The target is a PAS domain S-box protein from Saccharopolyspora.

Target sequence: MNDFDDRSAVVIADPSGTIQHFNADAELLFGHPAGEAVGASLDLIVPPDFQQAHWAGYYRAMDAAHADLDGTPLHLPVTCRDGQIRVFPGVFSVLRDPYGHALGAVATYAPARDDAEPFTPVATEPAPAQRVGPGAG

Starting minibinder: MSEEEALRRAEALAPELERLLDDPDASEQEVLRRFVRLAQLVNQFADGGGPSPEAERRFRENFPAYEAIVERVLAWLRRRRER

This is the structural model for those sequences.
């Protein structure tokens, strides 16, 4: 079962991307103490190479009160406290009122498993620069 | 799931969540599970491209302050962390 369970990590952020809640399982999975995470930017857990794309997508989602990948199982990369980037299965949802105003977002993460394969990758990673060369084939 | 079914399920779930917020024995995980599910159901309803006026009125009548429910959950979580 890949649904929310008793050991799911939960991170809640407001529309500015400030962490409002960081549960005990998030502390265990990511290593960040909740006392340091609450009040911090989501940059605490979003790996540096993804931060620009994440913020573009996050603010677009807040402005629209909608995210295309809302409720879709994803592979979510996380910067853990030990400096390592780890990927967890997870789900992102916008928190919104019925009138189209975004109140923030919630993400849930499951522990990674050896056989927990392929959720849809995060789609917002910047494309690598194209190498200039003669290579028309 | 249809938007009408998502609304119906949200209408049933929201009072359950509010009851948990008033229950001194409720666990954080029980509250979070319902909160996340409620957010997902609301989004399925909101993304459906325009429910009937009757369904929209029902949603407003049963979730007149969904923002207040979100705020209640956040305040509840904050109080538990401080103790």

Every structure and outcome described here comes from prediction, and none has been measured.

Trial 1 makes the binder substitutions Leu32Arg and Asn43His, and the result is far inferior by the score. In the starting design, binder Leu32 rests against target Val10, His21 and Asn23, while Asn43, also in helix 2, hydrogen-bonds to target Asp70 and the backbone of Val94. The variant cannot be placed reliably on the target, and either substitution could be responsible. The starting design remains the template, the best design so far and the basis for the next trial.

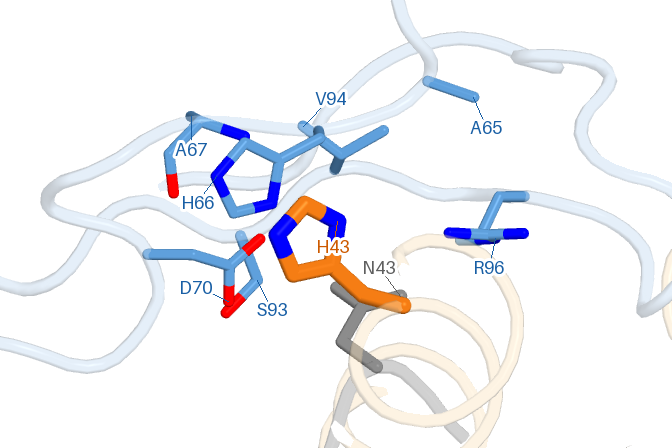
Asn43His overlaid on the earlier design's pose near target Asp70 and Val94, with the old side chain gray, the new one orange and target residues blue. In every panel, a dashed line is a polar contact in that particular model; the description keeps to bonds found in a majority of the models.

Trial 2 tries Asn43Phe alone, which scores as far inferior. The ring lies against target His66, Ala67, Asp70 and Val94 but cannot form either of the amide's hydrogen bonds. Broader contact apparently does not make up for losing those polar partners.

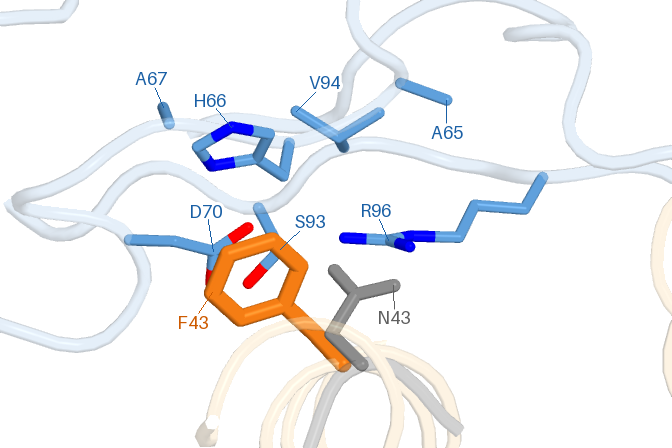
Asn43Phe beside target His66, Ala67, Asp70 and Val94.

In trial 3, Asn43Tyr is also far inferior to the template. Tyrosine meets target Asp70 and Arg96, yet its hydroxyl restores neither hydrogen bond. The site seems to need the short reach and geometry of asparagine, which can both donate and accept.

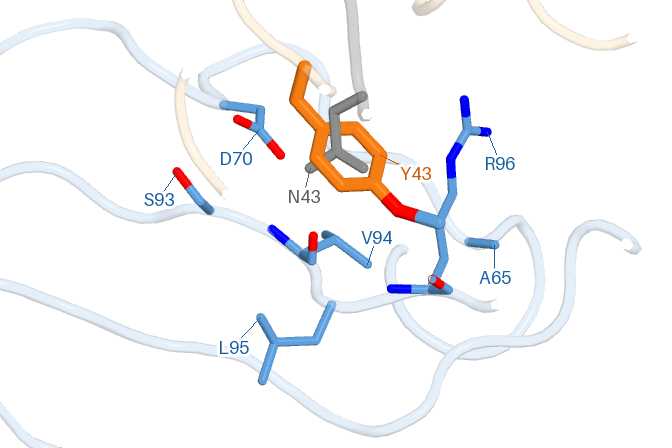
Asn43Tyr with target Asp70, Val94 and Arg96.

Trial 4 pairs Gln29Arg with Val36Asp in helix 2 and is far inferior by the score. Binder Gln29 originally hydrogen-bonds to the backbone of target Asp6, and binder Val36 sits against target Phe4 and Thr108. No dependable arrangement emerges for the variant. Burying a carboxylate where valine was is a plausible cost, though it cannot be separated from the effect of Gln29Arg.

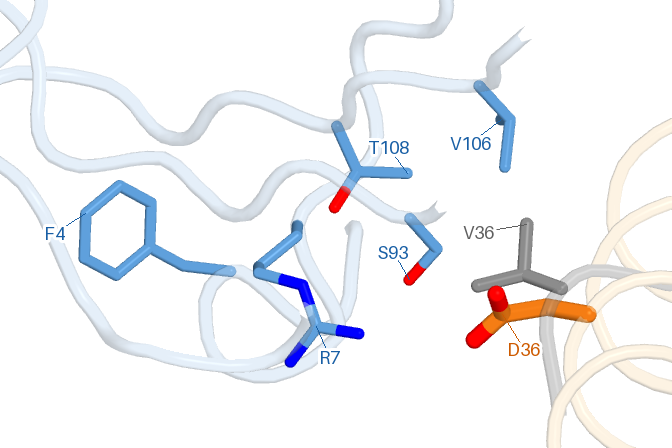
Val36Asp near target Phe4, Val106 and Thr108.

Trial 5 combines Gly50Asn and Pro64Gly, and the pair is superior by the score. Binder position 50, in a loop, makes no lasting contact with the target before or after. Position 64, in helix 3, goes from no lasting contact to grazing target Pro98 and Tyr99. Removing proline may let the helix settle differently, but the contacts explain little and neither substitution is isolated. Both enter the template.

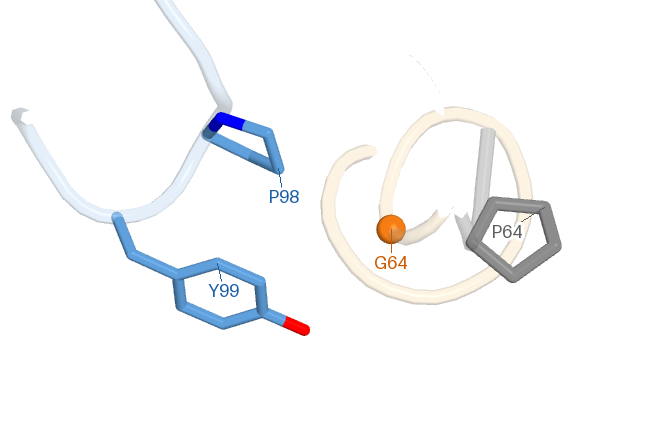
Pro64Gly beside target Pro98 and Tyr99.

Trial 6, Leu77Met in helix 3, is inferior to the new template. Both side chains lean on target His21, and binder Leu32 gains contact with target Phe4. Nothing here clearly explains the decline, although flexible methionine may fit less snugly than leucine.

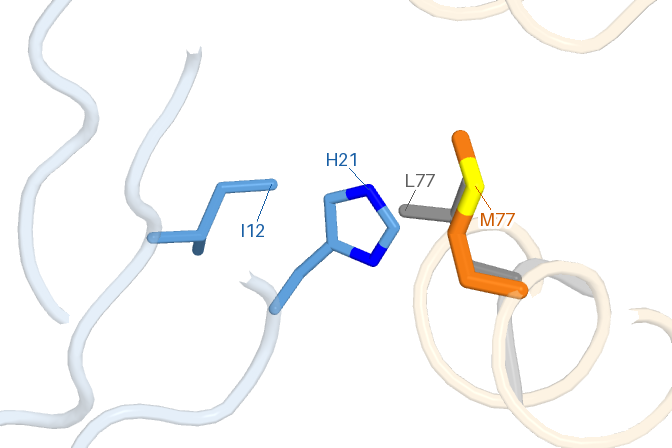
Leu77Met with target Ile12 and His21.

Trial 7 brings Ala65Gly and Glu67Lys into helix 3, giving a superior score. Binder position 65 has no stable target partner in either form. Binder Glu67 lies near the similarly charged target Asp97, and lysine removes that pairing while keeping contact with target Leu103. Relief of repulsion is a reasonable inference, but the glycine may also contribute. Binder Arg33 loses contact with target Phe4 in this model. Both substitutions are carried forward.

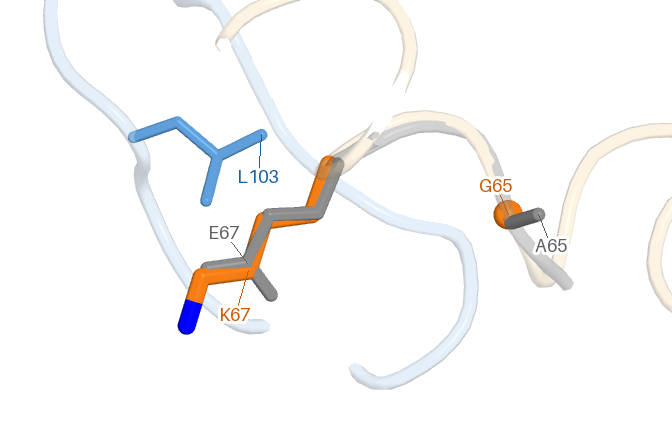
Glu67Lys and Ala65Gly with target Leu103.

With Ala46Ser in helix 2, trial 8 is inferior by the score. Either residue only brushes target Arg96, but neighbouring binder Asp47 loses the salt bridge it makes to that arginine in the template. This loss may outweigh the gains elsewhere: binder Gln29 and Arg60 hydrogen-bond to the target's Asp5 backbone and Tyr99, respectively, and binder Arg33 returns to target Phe4. Alanine stays.

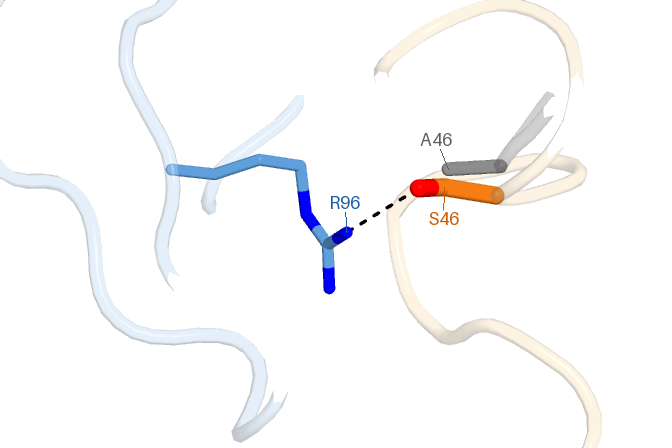
Ala46Ser beside target Arg96.

Trial 9 makes Tyr66Glu and Val70Leu in helix 3 and comes out about level with the template. Binder position 66 gives up its contact with target Arg96, Leu70 only skims target Arg96 and Leu103 where valine rested on Leu103, and binder Lys67 leaves that leucine too. Meanwhile, binder Val42, Arg60 and Glu71 settle against target Arg96, Tyr99 and Leu103, respectively, which may offset the losses. Neither substitution is kept.

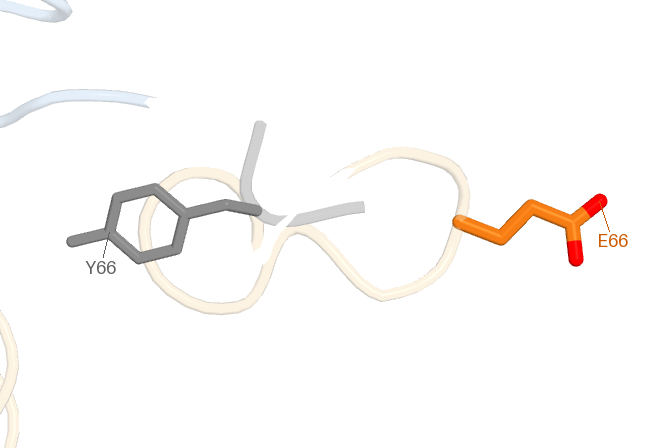
Tyr66Glu with the old binder overlaid on the new pose and no target residue near enough to draw.

Trial 10 introduces Val42Ile in helix 2, which proves superior and joins the template. Like valine, isoleucine makes only glancing contact with target Arg96. The differences appear in helix 3, where binder Phe63 gains target Pro98, Tyr66 gains target Leu103 and Leu74 gains target Gln20, while Arg81 leaves target Val38. The extra methylene may act indirectly, by adjusting how the helices sit together.

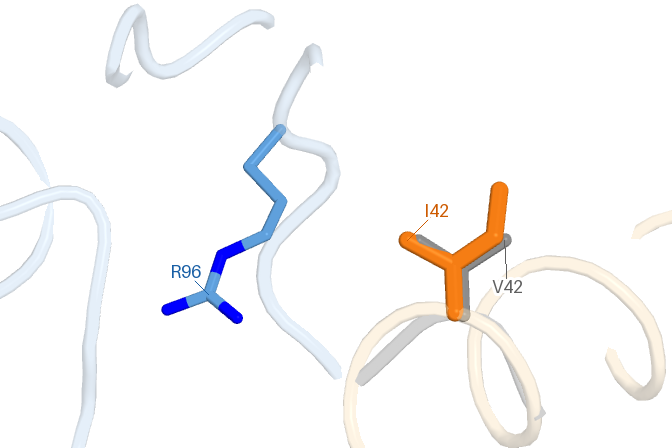
Val42Ile beside target Arg96.

In trial 11, Asn43Tyr and Leu77Tyr together score as far inferior. The template's Asn43 hydrogen-bonds to target Asp70 and Val94 and lies against Arg96, and its Leu77 meets target His21. The variant has no trustworthy pose to compare. Asn43Tyr alone is very costly in trial 3 and could account for this result, leaving the effect of Leu77Tyr unknown.

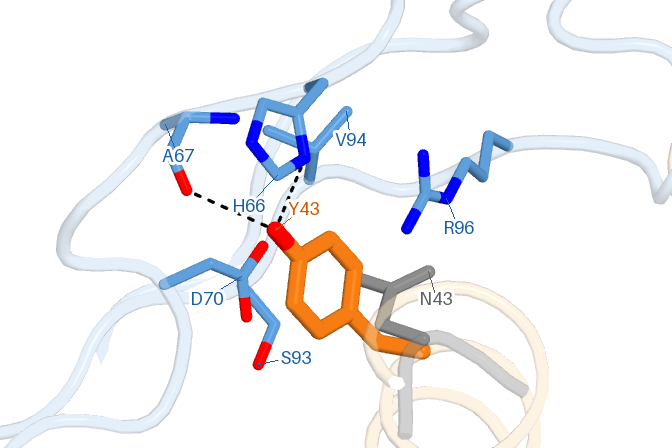
Asn43Tyr among target His66, Asp70, Val94 and Arg96.

Trial 12 tests Val36Ile with Leu77Arg, and the score places it as inferior. Binder Ile36 reaches target Phe4, Val10 and Val106 as well as Thr108, valine's partner in the template. Binder Arg77 keeps leucine's contact with target His21. Crowding at position 36 or a poorer fit at 77 could be the cause, but the added contacts evidently do not ensure a better design.

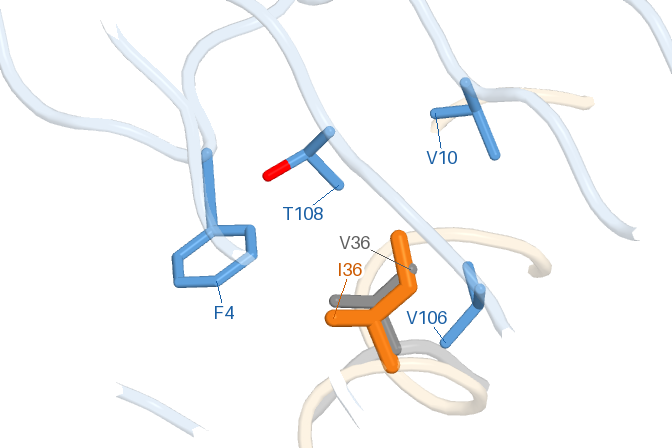
Val36Ile with target Phe4, Val10, Val106 and Thr108.

Trial 13 joins Leu32Met to Phe59Arg and is far inferior to the template. Binder Met32 keeps target Val10 but trades His21 and Asn23 for Ile12. In helix 3, Arg59 loses the phenylalanine's contact with target Pro98 and finds no consistent replacement. Binder Tyr66 and Leu74 also lose target Leu103 and Gln20, though binder Arg81 regains target Val38. Separate patches are disturbed at once, so the blame cannot be assigned.

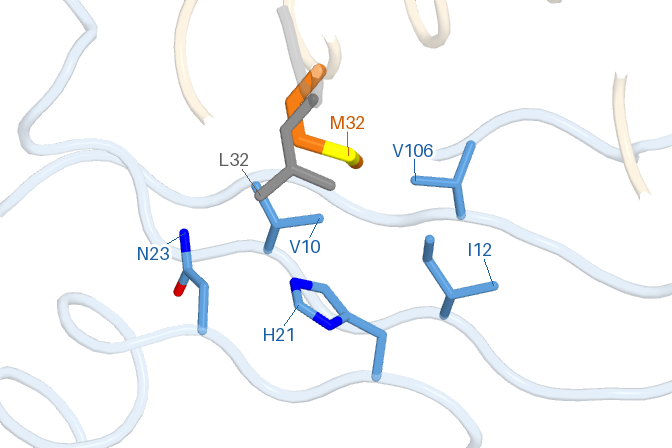
Leu32Met near target Val10, Ile12, His21 and Asn23.

Trial 14 makes Phe59Leu alone, with a far inferior score. Leucine still rests on target Pro98, so a missing contact is not the explanation. Aromatic faces often stack well against proline rings, and a need for that pairing would fit both the leucine and the arginine variants.

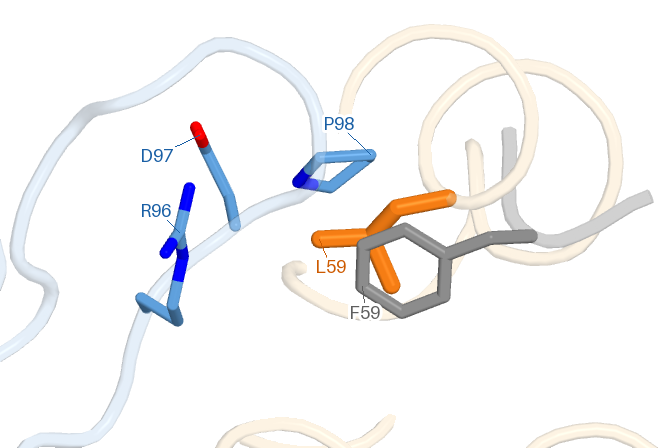
Phe59Leu beside target Arg96, Asp97 and Pro98.

For trial 15, Ala39Tyr and Lys67Phe yield an inferior design by the score. In helix 2, binder Ala39 lightly touches target Ser93, Leu95 and Val106, whereas tyrosine presses on Leu95 and hydrogen-bonds to the target's Arg96 backbone. Binder Phe67 retains target Leu103, but binder Phe63 and Tyr66 lose target Pro98 and Leu103. The added bulk may displace helix 3, or the lost positive charge may matter.

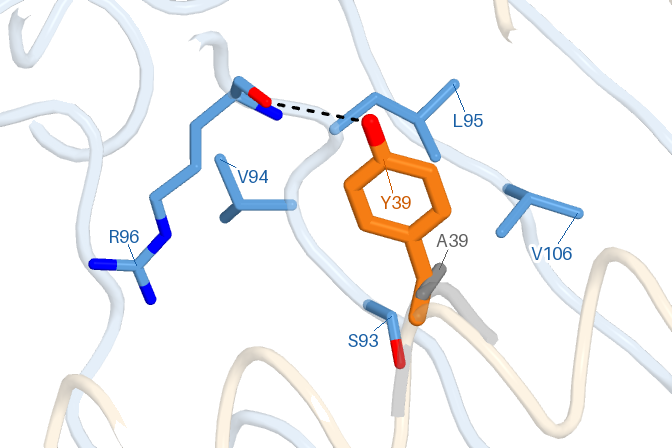
Ala39Tyr with target Ser93, Leu95, Arg96 and Val106.

Trial 16 applies Ile42Val and Gly49Phe, and is inferior by the score. Binder position 42 still just grazes target Arg96, and loop position 49 has no persistent target contact as either residue. Binder Tyr66 loses target Leu103 while binder Arg81 regains target Val38, partly undoing the shifts of trial 10. That fits a preference for isoleucine at 42, although Gly49Phe may share the cost.

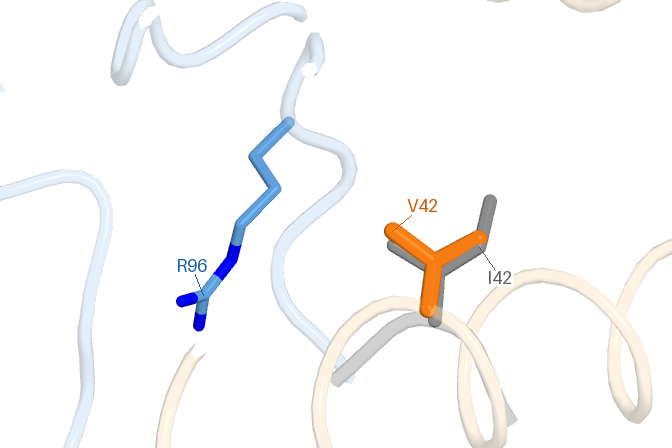
Ile42Val beside target Arg96.

The best design overall is the template from trial 10, carrying Val42Ile, Gly50Asn, Pro64Gly, Ala65Gly and Glu67Lys. It is far superior to the start by the score, and its interface is predicted with confidence.

Final sequence: MSEEEALRRAEALAPELERLLDDPDASEQEVLRRFVRLAQLINQFADGGNPSPEAERRFRENFGGYKAIVERVLAWLRRRRER

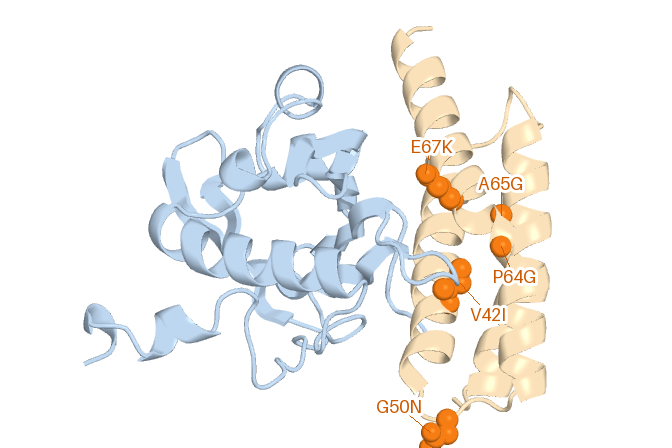
The whole final complex, with the target pale blue, the binder pale orange and side chains that differ from the start as orange spheres.

Against this target, the predictions favor a binder that presents helices 2 and 3 and keeps two residues in particular: asparagine at 43, hydrogen-bonded to target Asp70 and the Val94 backbone, and phenylalanine at 59, against target Pro98. They also favor leucine at 77 beside target His21, isoleucine at 42, and alanine at 46, next to the salt bridge from binder Asp47 to target Arg96. Lysine at 67, glycines at 64 and 65, asparagine at 50, and the nonpolar Leu32 and Val36 are supported only by paired substitutions.

The final model also relies on binder residues that no trial varies. Phe35 and Leu74 cover the hydrophobic surface around target Ile12, Phe63 meets target Pro98, Glu28 hydrogen-bonds to target His21, and Arg33 pairs with target Asp6.

The predictions argue most clearly against aromatic rings at binder position 43 and against removing the ring at 59. More tentatively, they discourage charges at 32 and 36, bulk at 39, and an acidic side chain near target Asp97. Across the interface, they favor preserving well-matched interactions over enlarging side chains merely to touch more of the target.